Binder variants against a Clostridiaceae universal stress protein

The target is a universal stress protein family protein from Clostridiaceae.

Target sequence: MIEKENTMICVTQQKTCERLIKVGTKIQEKQGGGLYVVHVAPVGWNILGNSKEGEALDYLFDISKRVGADMTVLRSTEVVKTILDFCQKHNIKTIVLGESKEKTSDNNIIMKLSKKVCEDVDIKIIPTD

Starting minibinder sequence: MKFNEETAFDVPVWKSGKQRIFVRVEDDAEDKTVVLRVLYRDNDGVTTRLITAPFKDQSLYPAILREFKRLGRRVARELQ

Co-folded model of the target and the binder:
Amino acid sequence: MIEKENTMICVTQQKTCERLIKVGTKIQEKQGGGLYVVHVAPVGWNILGNSKEGEALDYLFDISKRVGADMTVLRSTEVVKTILDFCQKHNIKTIVLGESKEKTSDNNIIMKLSKKVCEDVDIKIIPTD
Amino acid sequence: MKFNEETAFDVPVWKSGKQRIFVRVEDDAEDKTVVLRVLYRDNDGVTTRLITAPFKDQSLYPAILREFKRLGRRVARELQ
């Protein structure tokens, strides 16, 4: 029985997806396992920050398919919990996240995840501005 | 107010070119914890979380910071 070391890319904004996915793909190529592109949209927020949500979903599907990633979009009132549940369900060993000096909500998510994920889960943080 | 939510401060431990090891100190106001993380930033700007310690008893801060700085210096020796 082989335990896979899966990689999850948490995307928040359409304009930063390619940078995050590029890093996550390189990690997955080195360590193997599956690649997951995940967007957890808070209730009341636009998908990927795009008011035309159908276009955002099409964009995410296309870029995920291009890199061979499984795509998941979830809407939740509990973003951090939703990410944690996904990580456990899919045996995620590496999480790729973006940080921003201007959008501190992403940084808060990183801090809360850092408290709650297992120590042997790698967290990779990418500047997006 | 905004000191708690918008600011994390970083304690530098080591640098070499673009590489950095530092301890990031943040407050989580929602559950009243202090969160310290040892972070390594590589030459490509990718930051890896090496270890995290949340704690509620602020008297622990000096000891945890000291241990995290020691860990960061050990990691730095392995990078050289």
């Amino acid at each position: 029985m082989i335990e896979k070391e899966n990689t999850m890319i948490c995307v928040t904004q359409q304009k930063t997806c390619e940078r995050l996915i590029k890093v996550g793909t390189k990690i997955q190529e080195k360590q193997g396992g599956g690649l997951y592109v995940v967007h957890v949209a808070p209730v009341g927020w636009n998908i990927l920050g795009n008011s035309k949500e159908g276009e955002a979903l099409d964009y995410l599907f296309d870029i995920s398919k291009r890199v061979g990633a499984d795509m998941t979009v979830l809407r939740s009132t509990e973003v951090v919990k939703t990410i944690l549940d996904f990580c456990q369900k899919h045996n995620i060993k590496t999480i790729v996240l973006g940080e921003s000096k201007e959008k501190t909500s992403d940084n808060n998510i990183i801090m809360k995840l850092s408290k709650k994920v297992c120590e042997d889960v790698d967290i990779k943080i990418i500047p997006t501005d | 107010m905004k000191f708690n939510e918008e600011t994390a401060f970083d304690v530098p431990v080591w640098k070499s070119g673009k590489q950095r090891i530092f301890v990031r100190v943040e407050d989580d106001a929602e559950d009243k914890t202090v969160v310290l993380r040892v972070l390594y930033r590589d030459n490509d700007g990718v930051t890896t979380r090496l270890i995290t310690a949340p704690f509620k008893d602020q008297s622990l801060y000096p000891a945890i910071l000291r241990e995290f700085k020691r860990l960061g210096r050990r990691v730095a020796r392995e990078l050289q």

All structures and binding effects described here are computed predictions, not measurements.

What does glutamate in place of Thr33 do in the binder's third strand?

Prediction: Predicted binding is stronger, and the change is kept. Threonine only grazes the target's Lys115, whereas the longer, negatively charged glutamate forms a salt bridge with it. Binder Asp31 also gains a bridge to target Lys112, so better charge pairing with this helix probably explains the benefit.

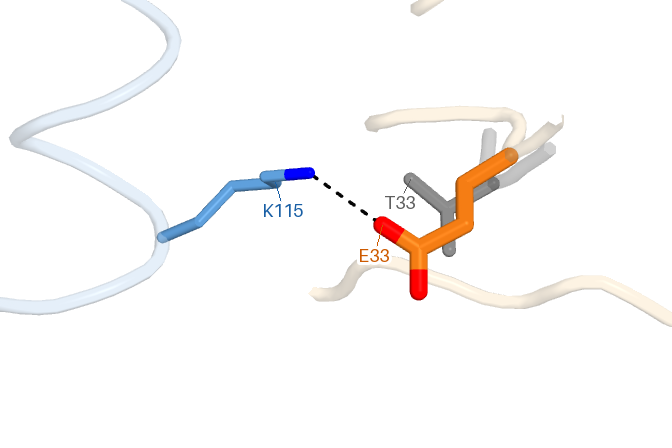
Glutamate (orange) in place of Thr33 (gray), with target Lys115 (blue). Each close-up shows one of several predicted models, with close polar atoms joined by dashes; a bond that most other predictions lack is treated as absent in the text.

What about lysine in place of Leu50, in the fourth strand?

Prediction: This variant is far less likely to bind, by the model, and leucine stays. No reliable binding arrangement emerges. Leu50 has no lasting contact with the target, so contacts do not explain the loss.

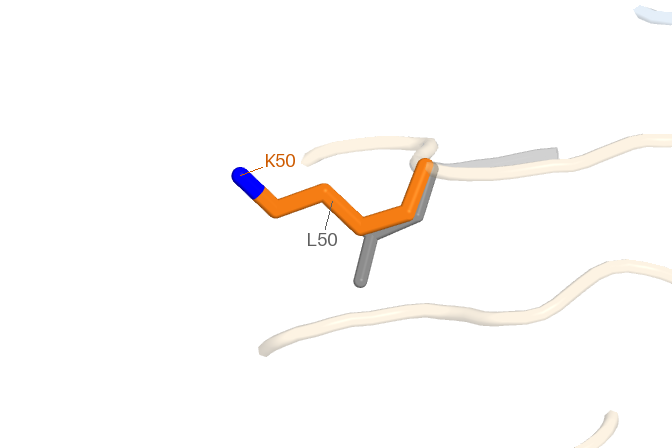
Lysine in place of Leu50, with no target residue near enough to show.

How does serine in place of Asp31, in a binder loop, fare?

Prediction: It is expected to hurt greatly and is dropped. Aspartate forms salt bridges with target Lys112 and Lys115. Neutral serine cannot, which may be why the binder's position becomes uncertain.

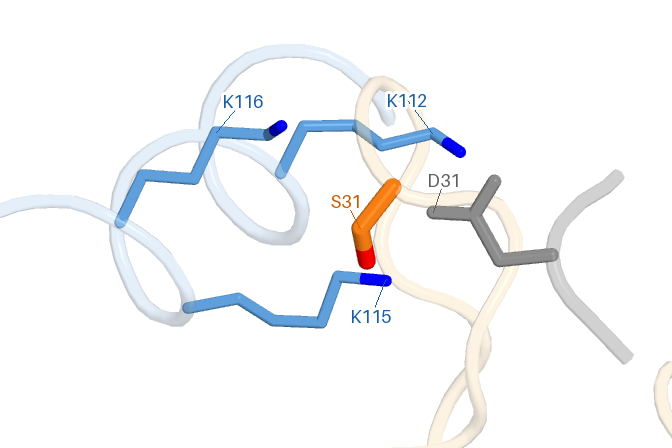
Serine in place of Asp31, overlaid on the earlier pose, with target Lys112, Lys115 and Lys116.

What if glutamate in place of Asp28, in the second strand, accompanies phenylalanine in place of Thr48, in the fourth?

Prediction: This is a much poorer predicted binder, and neither change is kept. Asp28 rests against target Met111 and bridges to Lys112 and Lys115, while Thr48 hydrogen-bonds to target Lys124. The variant cannot be placed reliably, and either change could be responsible.

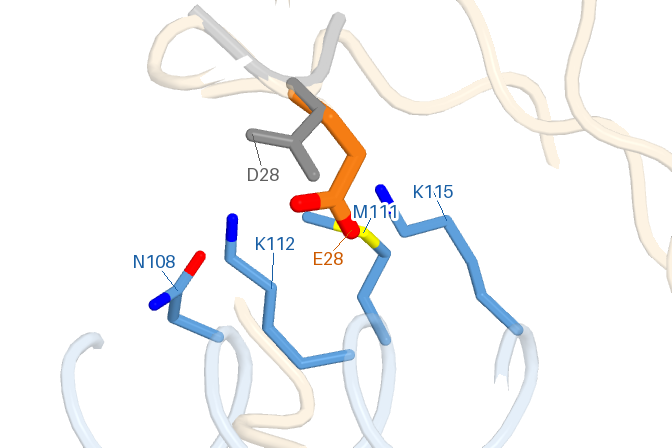
Glutamate in place of Asp28, overlaid on the earlier pose, with target Met111, Lys112 and Lys115.

What follows from glutamate in place of Pro54, in the fourth strand?

Prediction: Predicted binding is far weaker, so proline stays. Its ring lies against target Lys115. Glutamate could in principle pair with that lysine, yet no dependable complex emerges, suggesting that proline's shape or rigidity matters more here than charge.

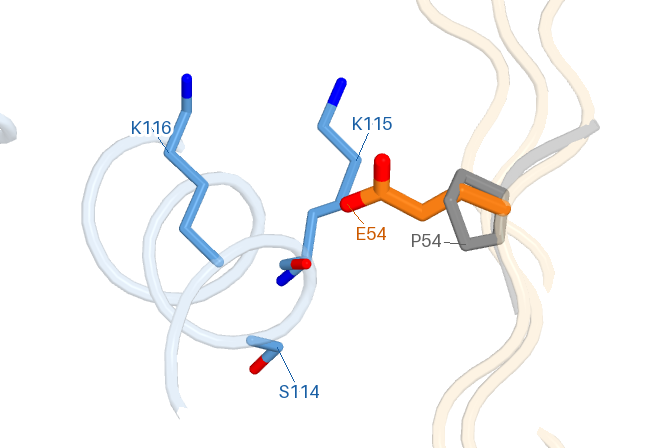
Glutamate in place of Pro54, overlaid on the earlier pose, with target Ser114, Lys115 and Lys116.

How about tyrosine in place of loop residue Glu30, with glutamate in place of Val46 and tyrosine in place of Thr47 in the fourth strand?

Prediction: Together they are predicted to destabilize the complex greatly, and all are dropped. Glu30 bridges to target Lys112, Val46 touches target Lys124 and Ile126, and Thr47 pairs backbone to backbone with target Ile125. The variant's placement is uncertain, and the changes cannot be judged separately.

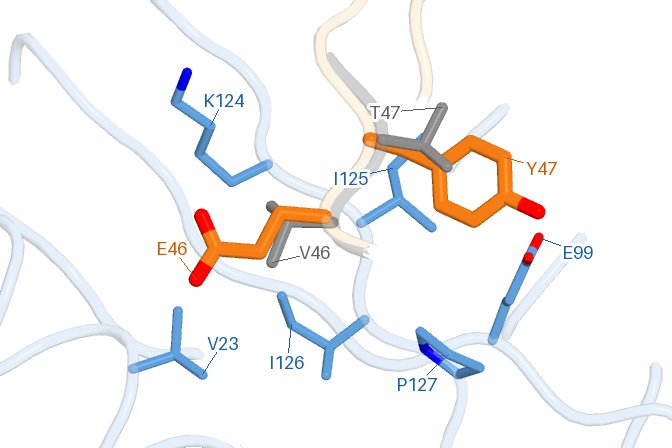
Glutamate and tyrosine in place of Val46 and Thr47, overlaid on the earlier pose, with target Val23 and Lys124 through Pro127.

What comes of combining tyrosine in place of Asp31, tryptophan in place of Thr47 and lysine in place of Arg49?

Prediction: Binding is far less likely, by the model, and none is kept. The changes affect Asp31's salt bridges and the stretch of fourth strand paired with target Ile123 and Ile125. Any of them could account for the lack of a well-defined complex.

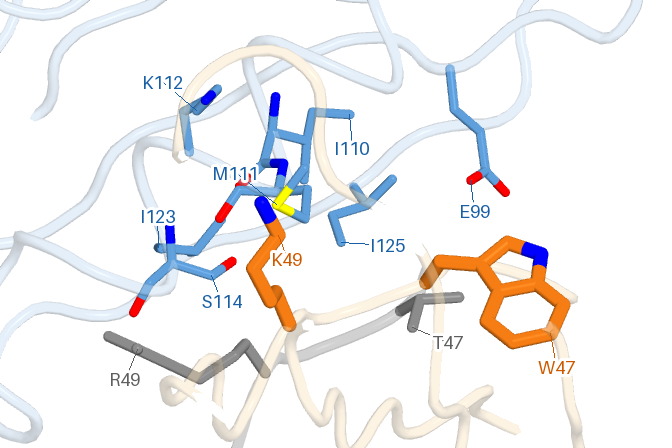
Lysine in place of Arg49 and tryptophan in place of Thr47, overlaid on the earlier pose, with target Ser114, Ile123 and Ile125.

What does tryptophan in place of Arg49 do alone?

Prediction: It is expected to hurt greatly, so arginine stays. Besides pairing with target Ile123, Arg49 hydrogen-bonds to the target backbone at Ser114, Cys118 and Val121. Tryptophan probably cannot imitate arginine's long, branched hydrogen-bond donor, and the binder finds no clear position.

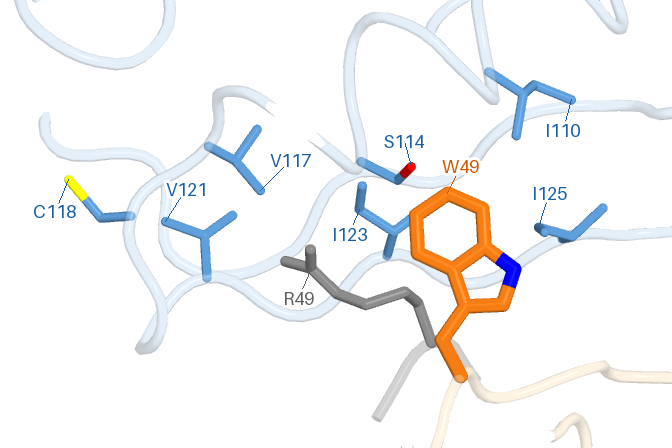
Tryptophan in place of Arg49, with target Ser114, Cys118, Val121 and Ile123.

And proline in place of Arg49?

Prediction: Predicted binding is weaker than for the best design so far, and proline is dropped. It nestles against target Ile123 and Ile125 but makes none of arginine's hydrogen bonds, the likely cost. Binder Thr48 loses its packing against target Lys124, while target Ser114 loses a hydrogen bond with binder Thr52 and gains one with Arg37.

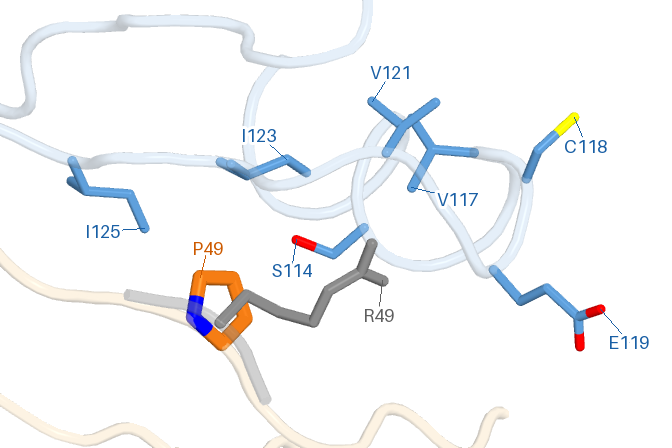
Proline in place of Arg49, with target Ser114, Ile123 and Ile125.

And tyrosine in place of Arg49?

Prediction: This is a far poorer predicted binder than the best design so far, and arginine remains. No trustworthy arrangement appears, consistent with a need for arginine's hydrogen bonds. Aromatic bulk may add a penalty that proline avoids.

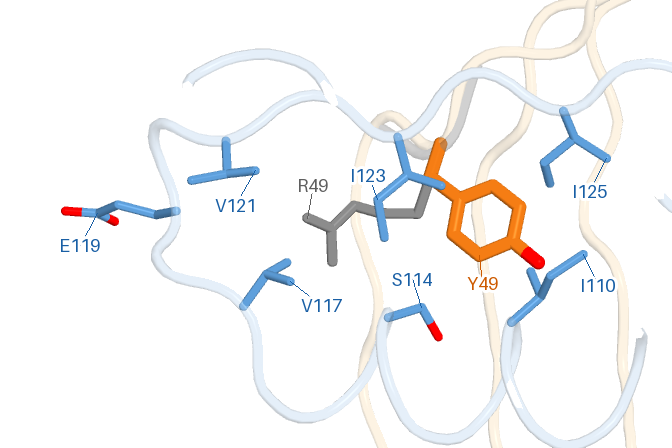
Tyrosine in place of Arg49, with target Ser114, Val121 and Ile123.

What happens with asparagine in place of Glu26, in the second strand?

Prediction: Predicted binding is much stronger, making this the best design so far. Both side chains lie against target Met111, so the contacts do not explain the gain. A shorter, uncharged residue may better suit that nonpolar neighbor.

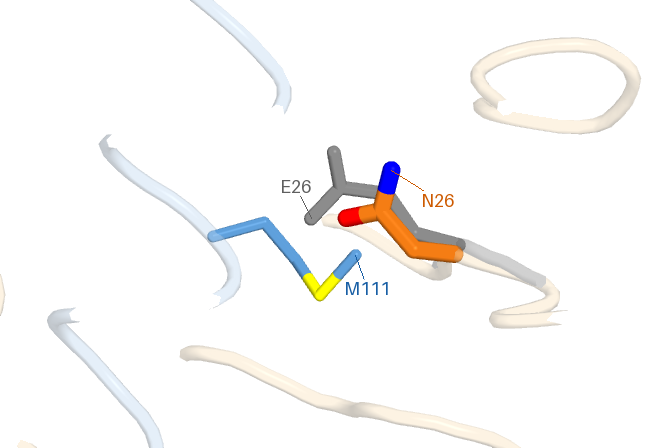
Asparagine in place of Glu26, with target Met111.

How does aspartate in place of Val46 fare?

Prediction: It is predicted to destabilize the complex greatly, and valine stays. Valine touches target Lys124 and Ile126. Aspartate keeps only the Ile126 contact, and binder Thr48 also stops packing against Lys124. Holding a charge against this nonpolar surface is probably costly.

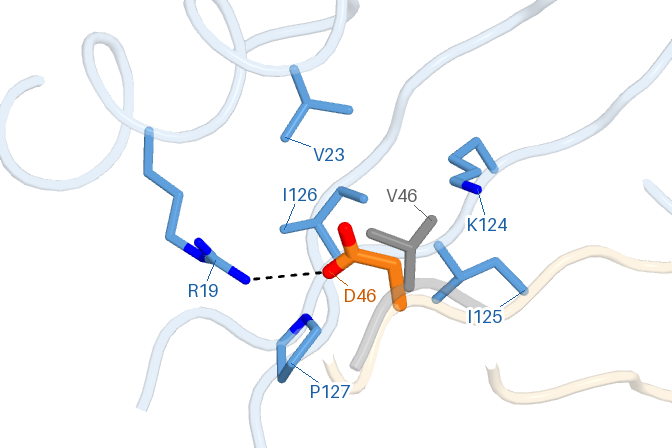
Aspartate in place of Val46, with target Val23, Lys124 and Ile126.

What about isoleucine in place of Thr47?

Prediction: Predicted binding is about the same, so this variant is set aside. Isoleucine preserves the backbone bond and packing with target Ile125 and also reaches Pro127. Binder Arg49 loses its hydrogen bond to target Cys118, perhaps offsetting that gain.

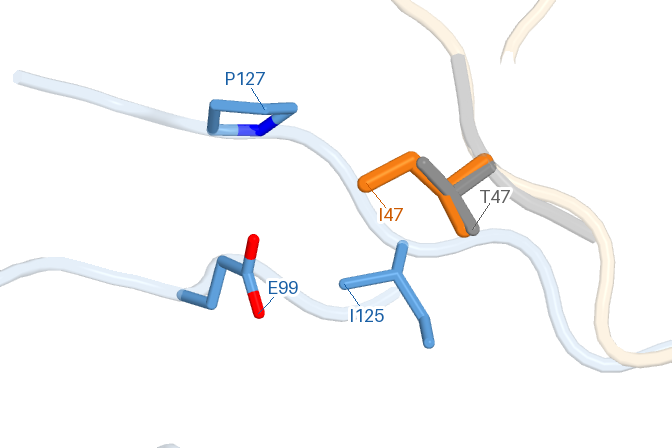
Isoleucine in place of Thr47, with target Glu99, Ile125 and Pro127.

What does lysine in place of Ile51 do in the fourth strand?

Prediction: It is expected to make little difference, and the best design so far stands. Packing against Glu119, in a target loop, gives way to a salt bridge with it, apparently an even trade.

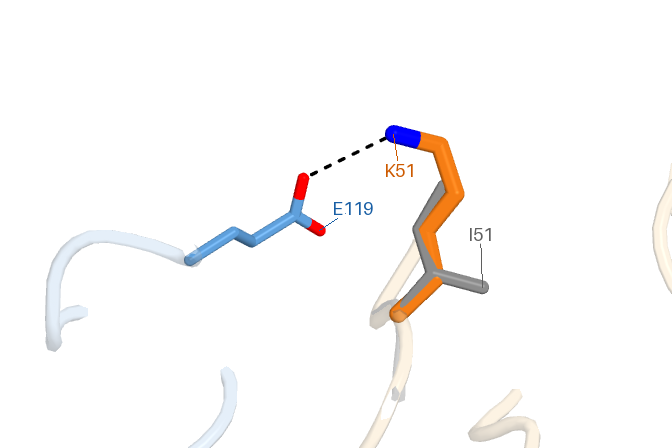
Lysine in place of Ile51, with target Glu119.

What if aspartate in place of Glu30 and asparagine in place of third-strand Arg37 join isoleucine in place of Thr47?

Prediction: This is a better predicted binder, and all three changes are kept. Asp30 preserves the bridge to target Lys112, Asn37 trades packing against target Met111 and Ser114 for a hydrogen bond to Ser114, and Ile47 reaches target Pro127. Binder Asp31 loses its bridge to Lys112, Arg49 its bond to Cys118, and Thr52 its packing against Lys115. Isoleucine alone is neutral, so the gain seems to need at least one of the other changes.

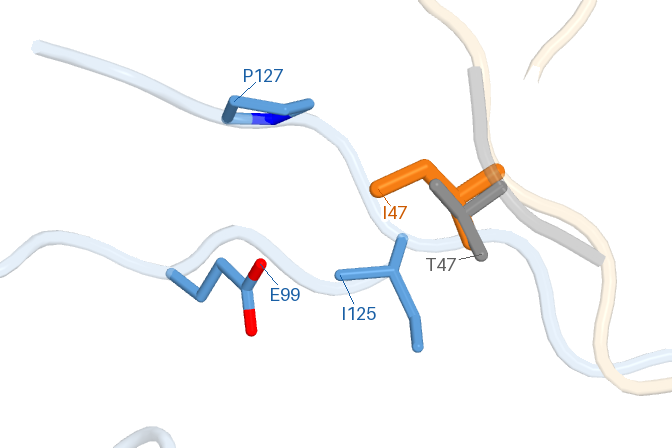
Isoleucine in place of Thr47 in the combined variant, with target Glu99, Ile125 and Pro127.

How about tyrosine in place of Asp27, in the second strand, with lysine in place of Ile51?

Prediction: The pair is predicted to stabilize the complex, and both are kept. Position 27 only brushes target Met111 before and after. Ile51 has no persistent target contact in this background, whereas Lys51 bridges to target Glu119, and binder Arg49 regains its bond to target Cys118. Lysine alone is neutral in the earlier background, and neither change is isolated in this one.

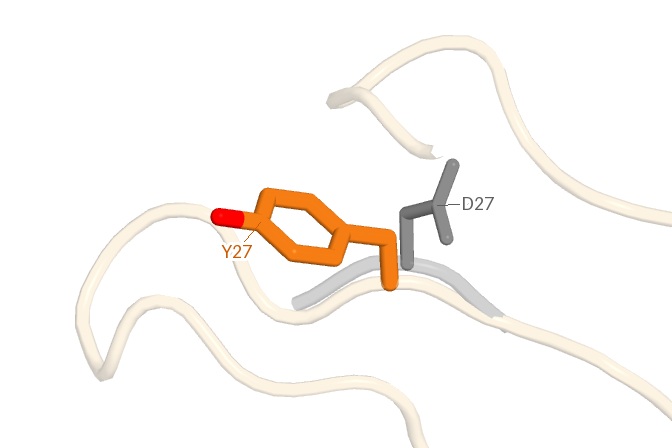
Tyrosine in place of Asp27, with no target residue near enough to show.

What does leucine in place of Val38 do in the third strand?

Prediction: Predicted binding is essentially unchanged, and valine stays. Neither residue consistently touches the target, which may explain why this conservative change is tolerated.

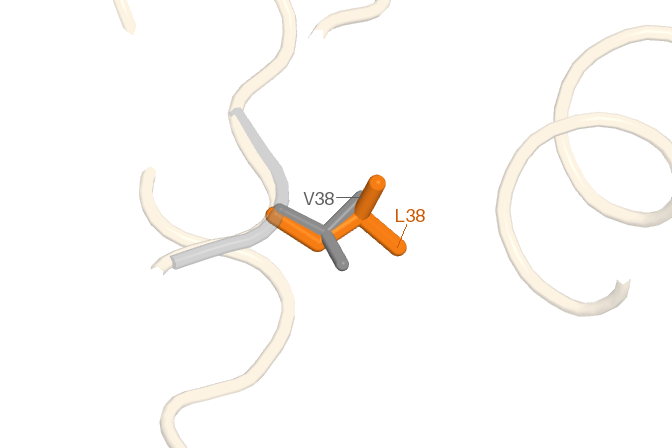
Leucine in place of Val38, with no target residue near enough to show.

The best design overall carries Asn26, Tyr27, Asp30, Glu33, Asn37, Ile47 and Lys51. It is a far better predicted binder than the start, with a confidently modelled interface.

Its sequence: MKFNEETAFDVPVWKSGKQRIFVRVNYDADDKEVVLNVLYRDNDGVITRLKTAPFKDQSLYPAILREFKRLGRRVARELQ

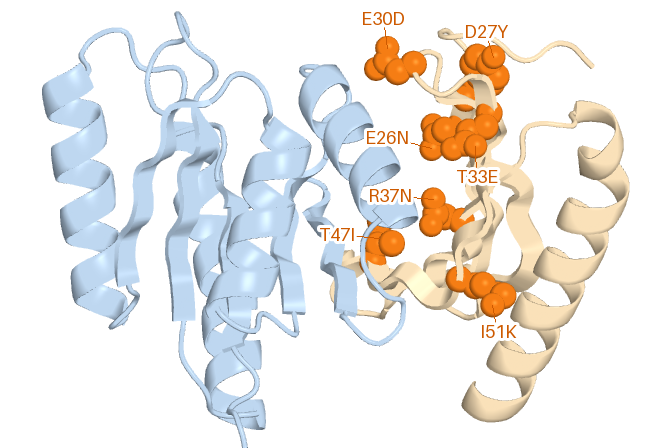
The final complex, with the target pale blue, the binder pale orange and side chains that differ from the start as orange spheres.

What does this target want from a binder?

The predictions favor a strand whose backbone, at binder positions 47 and 49, pairs with target Ile125 and Ile123. Along it, they favor nonpolar valine at 46, threonine or isoleucine at 47, and arginine at 49 to hydrogen-bond with the target backbone. Binder Thr48 bonds to target Lys124, and Lys51 can pair with target Glu119.

Against the target helix, they favor acidic binder residues at 28, 30, 31 and 33 around Lys112 and Lys115, neutral asparagine at 26 beside Met111, and proline at 54 against Lys115. Binder Val35 adds packing, while Asn37 and Thr52 hydrogen-bond to target Ser114. In the binder, the predictions argue against serine at 31, aspartate at 46, aromatics or proline at 49, lysine at 50 and glutamate at 54.